Scientist: How does a small protein hold on to a surface rich in acidic side chains, which are already comfortable in water? The target is an MJ0042 family finger-like domain-containing protein from Halorubellaceae, and the binder is an 80-residue minibinder.

Target sequence: MQCSNCRSDTVAFAVPDDVSEFAPGNGSAAAICTSCLNVFAVESPDDDADLSAVSEAFAVDEEAAVEMALVVGLLSSLALNRSKIETLLEHVEDRGVDPMLVLEELQADTSLQPAVAIGRRRSQLEQLMG

Starting binder: NPPPPPEELYYRYLIYKEVKKLVKEFIRKLKERRRSGRARPEREIRYARRFIELVQRALKAPYRTARKILKRIRNIIRAL

The predicted pose of the binder on its target:
Amino acid sequence: MQCSNCRSDTVAFAVPDDVSEFAPGNGSAAAICTSCLNVFAVESPDDDADLSAVSEAFAVDEEAAVEMALVVGLLSSLALNRSKIETLLEHVEDRGVDPMLVLEELQADTSLQPAVAIGRRRSQLEQLMG
Amino acid sequence: NPPPPPEELYYRYLIYKEVKKLVKEFIRKLKERRRSGRARPEREIRYARRFIELVQRALKAPYRTARKILKRIRNIIRAL
């Protein structure tokens, strides 16, 4: 499936029921672009979806990787999604993953051309979360 | 249920001791990566920057907040 923003390949992944409210369209599946990191709703996940194919930043606990992909999608409107992002970040931390390092790894990944300024959004989140 | 020493001093001591332990663990892991040929210098600089930032915040924060920061520090060490 092609990204609606930049036409690069995407990875479609399943969204667990307990975090579906954080997915685009509150869906049970979402896709993330392998270049611009745009996150959008899809009807069904890919077989054997592997978020680490997007970036090494996602080579973490599988459920944490899904949650971080959802965070990336919500970063497009940080002010509107602040509460949802904070909740997801706590889930990720509870799984033993540091979400700010994941965002920093995404920022450092030269294979990506993010549509959202990851570095600026990470700094804003860090200040808000104390 | 709190321990016998003055509450705040005892909690600051606990945080300080745990931070010292975590610093040693982080340094040991960095040395191990260099010795085994698995070092990734630019990545390790990013991890070290995050680690130092969190340590500084843990030493300044009230006990409950410092405890949460210690959890994040442990996550960084695990991911290194």

Colleague: Burying a carboxylate costs it its water, so a binder has to offer charge or hydrogen bonds in return, and fit the shape of the surface too. All structures and outcomes here are computational predictions, with nothing measured. Each candidate is compared with the parent sequence, the best design so far. The starting binder has no reliably modelled position on the target.

Scientist: What does Y to L at position 47, in the binder's second helix, do?

Colleague: It is predicted to be neutral. L47 rests against the target's L101, a natural hydrophobic pairing, but that brings no advantage, and the parent sequence stays.

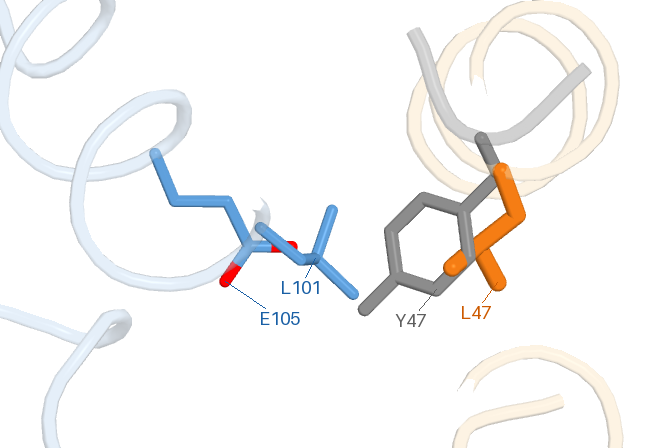
Y to L at position 47 near target L101 and E105, with the old side chain gray, the new one orange and target residues blue. These views use one predicted model apiece and draw its polar contacts as dashes; the text follows the consensus of the predictions, so the two can differ.

Scientist: And R to V at position 40, in a loop?

Colleague: The ranking holds about level. A long cation gives way to a short hydrophobic branch, and the placement is uncertain with either.

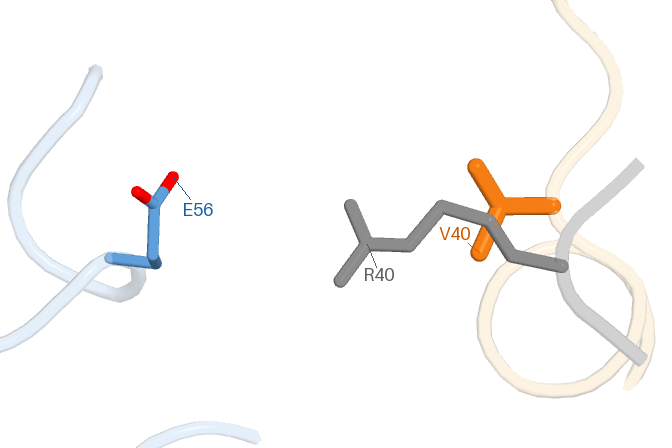
R to V at position 40, with target E56.

Scientist: What about R to F at position 46, in the second helix?

Colleague: That is predicted to be harmless, but no help. Trading charge for an aromatic ring leaves the binder without a defined site.

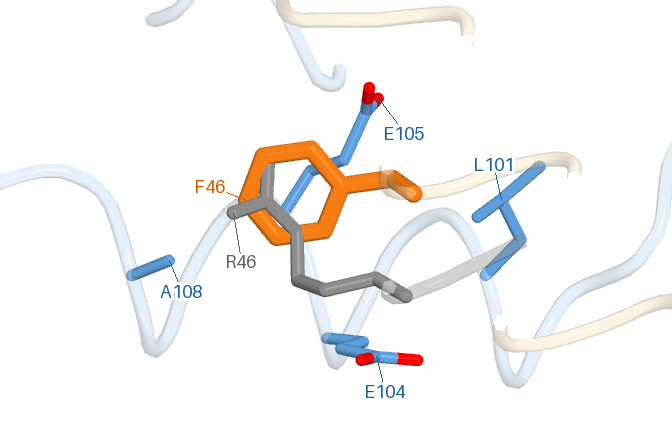
R to F at position 46, with target L101, E104, E105 and A108.

Scientist: How does Y to F at position 47 fare?

Colleague: It ranks about the same. The mutation removes the hydroxyl while keeping the ring's bulk, and the binding arrangement remains unresolved.

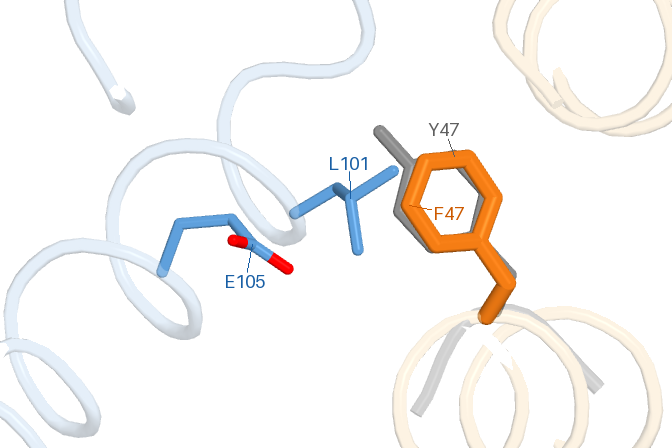
Y to F at position 47, with target L101 and E105.

Scientist: Suppose R to L at position 50 comes with R to T at position 72, in the third helix.

Colleague: The candidate ranks lower and is dropped. Losing positive charge could hurt against an acidic target, but there is no trustworthy interface before or after, and neither mutation can be singled out.

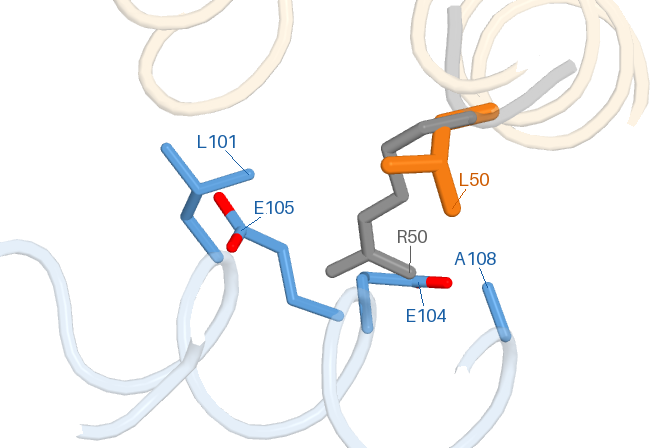
R to L at position 50, with the old binder laid onto the new pose and target L101, E104, E105 and A108.

Scientist: What of R to L at position 78, also in the third helix?

Colleague: The predicted effect is neutral. The binder still finds no dependable placement, so this says little about what the position prefers.

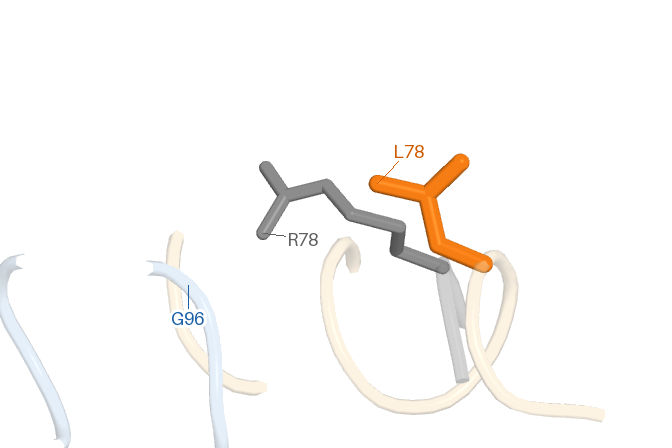
R to L at position 78, with target G96.

Scientist: Take I to V at position 15, in the first helix, together with Y to A at position 47.

Colleague: This candidate ranks higher and becomes the parent sequence. The binder now has a defined placement, in which A47 just grazes the target's L101 and V15 makes no consistent target contact. Removing the ring may let the second helix settle against the target, though this pair alone cannot assign the credit.

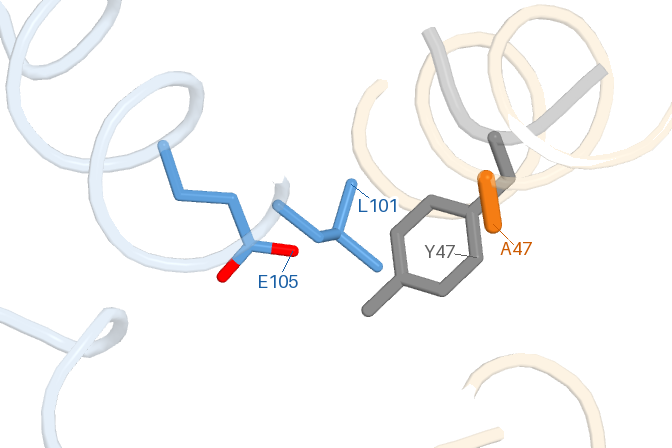
Y to A at position 47, with target L101 and E105.

Scientist: What happens with R to K at position 40 plus E to D at position 53?

Colleague: Together they are predicted to be neutral, so neither is kept. Both preserve charge. K40 forms a salt bridge with the target's E56, as R40 does, and D53 on the second helix, like E53, sits near the similarly charged target E126. The binder's R43 also gains a bridge to E56, without lifting the rank.

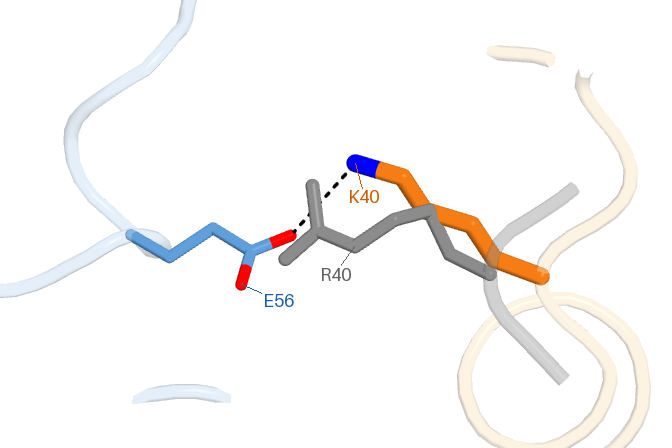
R to K at position 40, with target E56.

Scientist: And R to I at position 49, in the second helix?

Colleague: The rank barely moves, and the parent sequence stays. R49's salt bridge to the target's E104 disappears, with no lasting contact from I49 in its place. The binder's R72 also loses its packing on target M129 and its hydrogen bonds to the backbone of M129 and G130. Those interactions appear dispensable in this candidate.

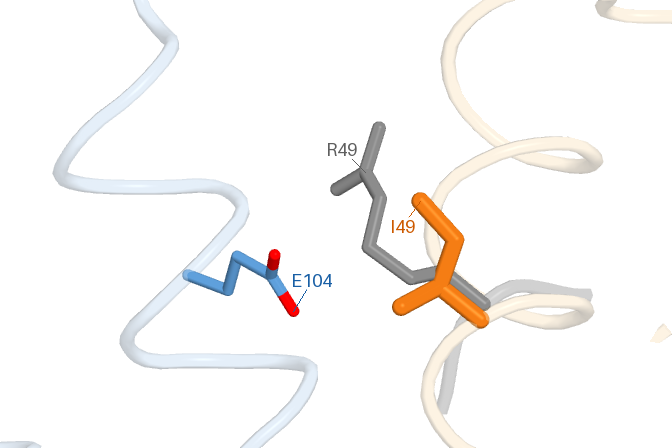
R to I at position 49, with target E104.

Scientist: How about R to A at position 12, in the first helix?

Colleague: It is predicted to be beneficial, and it joins the parent sequence. Neither residue has a stable contact with the target, so the interface offers no explanation. Alanine favors helices and might steady the binder's fold, but that is conjecture.

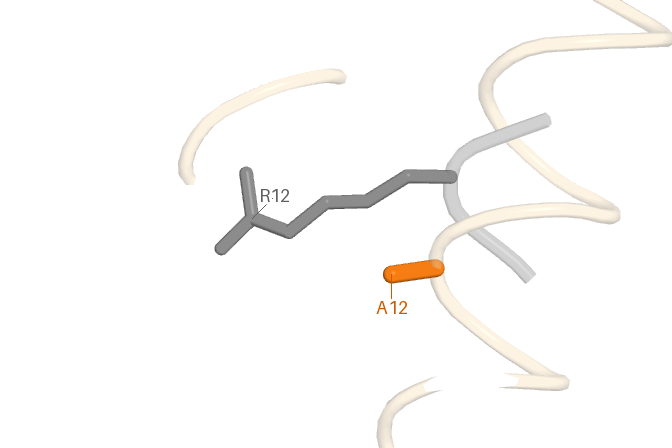
R to A at position 12, with no target residue close enough to draw.

Scientist: What does A to Y at position 47 do in this background?

Colleague: That mutation is predicted to be harmful and is discarded. The light touch of A47 on the target's L101 gives way to an uncertain placement of the whole binder. V15 is still present, so this isolates the value of alanine. Since leucine and phenylalanine also do no better than tyrosine in the starting binder, the likely reading is that the position has little room.

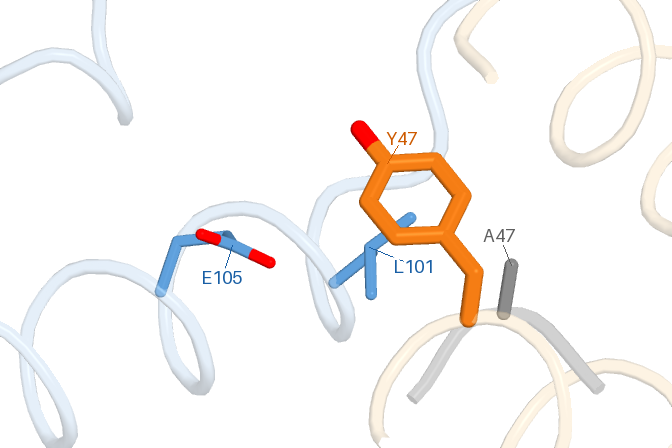
A to Y at position 47, with target L101 and E105.

Scientist: Consider T to I at position 65, in the third helix.

Colleague: It ranks lower, so threonine stays. T65 brushes the target's G130, whereas I65 keeps no regular contact, and the binder's K71 stops packing against target E93. The larger, nonpolar side chain may shift how this helix lies.

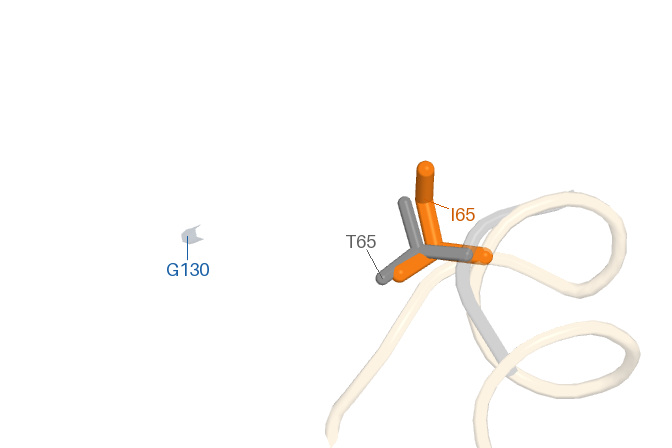
T to I at position 65, with target G130.

Scientist: What about I to V at position 76, further along that helix?

Colleague: This ranks much higher and becomes the parent sequence. I76 lies against the target's D98 and L101, while V76, one carbon smaller, touches only D98. Meanwhile the binder's R46 gains packing on target A108. Trimming the side chain plausibly lets the neighboring helix seat better, which would outweigh the lost hydrophobic contact.

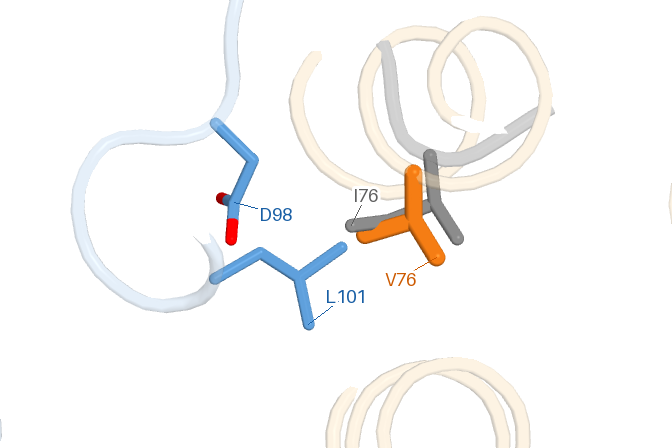
I to V at position 76, with target D98 and L101.

Scientist: And R to N at position 72?

Colleague: The prediction is strongly deleterious, and arginine stays. R72 forms a salt bridge with the target's E93 and a hydrogen bond to the backbone of G130. N72 merely rests against E93, probably because it lacks both the charge and the reach. The position 49 candidate tolerates losing the G130 bond, which hints that the salt bridge matters more, although its parent sequence differs.

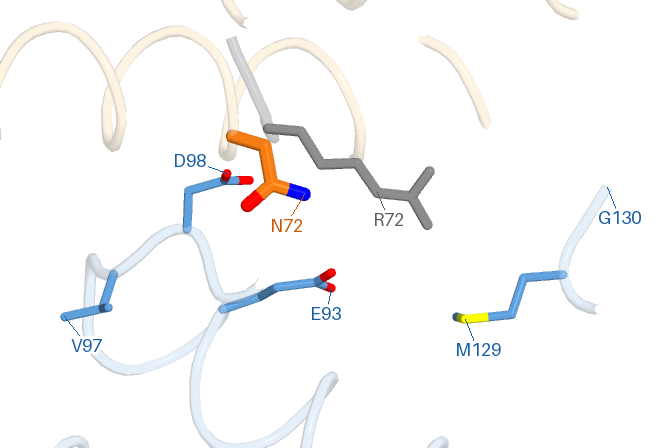
R to N at position 72, with target E93, V97, D98, M129 and G130.

Scientist: What comes of R to A at position 34 with E to D at position 44?

Colleague: The pair is predicted to be harmless, with no gain to carry forward. These positions, in the first and second helices, have no persistent target contact before or after.

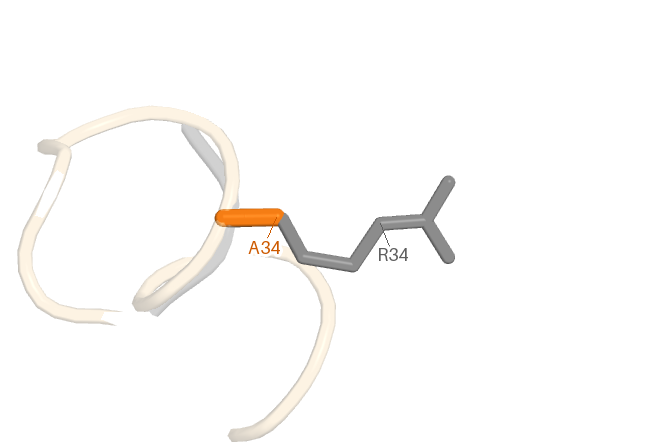
R to A at position 34, with no target residue close enough to draw.

Scientist: And R to A at position 34 alone?

Colleague: Again the ranking is about unchanged, with neither side chain engaging the target. Unlike at position 12, replacing this noncontacting arginine with alanine brings nothing, so it is no general recipe.

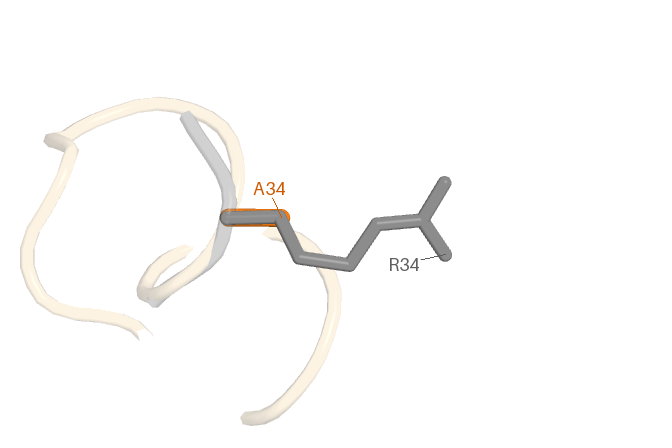
R to A at position 34 alone, with no target residue near enough to show.

Scientist: How does P to S at position 4 compare?

Colleague: It is predicted to be neutral and is left out. Serine should loosen the binder's proline-rich opening loop, but neither residue holds a contact with the target.

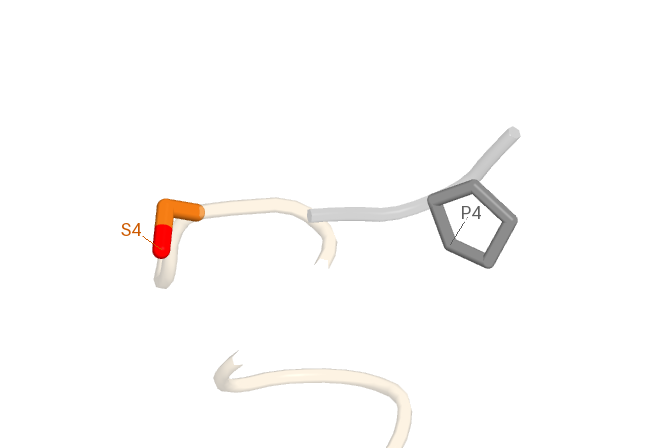
P to S at position 4, with the old binder laid onto the new pose and no target residue close enough to draw.

Scientist: What about R to N at position 50 with R to K at position 57, both in the second helix?

Colleague: That candidate ranks far lower and is rejected. In the parent sequence, R50 forms salt bridges with the target's D98 and E126 and packs against M100, while R57 pairs with E126 and hydrogen-bonds to the G130 backbone. With both mutations, the binder's placement becomes uncertain. Asparagine loses the charge, and lysine keeps it but lacks arginine's broad hydrogen-bonding group, so either or both could be responsible.

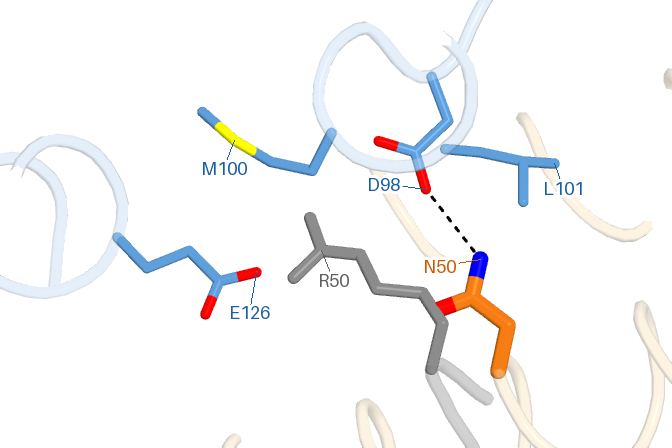
R to N at position 50, with target D98, M100, L101 and E126.

Scientist: Which design comes out best overall?

Colleague: The one combining R to A at position 12, I to V at position 15, Y to A at position 47 and I to V at position 76. It ranks far above the start, and its interface is predicted with confidence.

Final binder: NPPPPPEELYYAYLVYKEVKKLVKEFIRKLKERRRSGRARPEREIRAARRFIELVQRALKAPYRTARKILKRIRNVIRAL

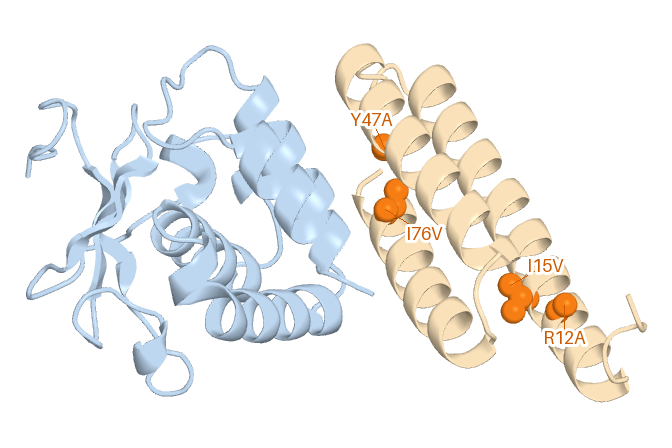
The whole final complex, with the target pale blue, the binder pale orange and side chains that differ from the start as orange spheres.

Scientist: So what does this target want from a binder?

Colleague: The predictions favor long, positive side chains facing its acids. The clearest case is binder R72, reaching target E93 and G130, followed by R50 and R57 as a pair around target D98 and E126. Binder R40 and R43 meet target E56, R43 and R46 meet E105, and K71 meets D94, while R49's bridge to E104 seems optional. Along the target's E93 to D98 stretch, binder N75 adds a backbone hydrogen bond and packing, and R78 rests on G96.

Among those charges, the predictions favor modest size, with alanine at binder position 47 beside target L101 and valine at 76 against target D98. They also favor alanine at 12, away from the interface, and threonine over isoleucine at 65. They argue against adding bulk at 47 or 76, giving up R72, or replacing R50 and R57 together.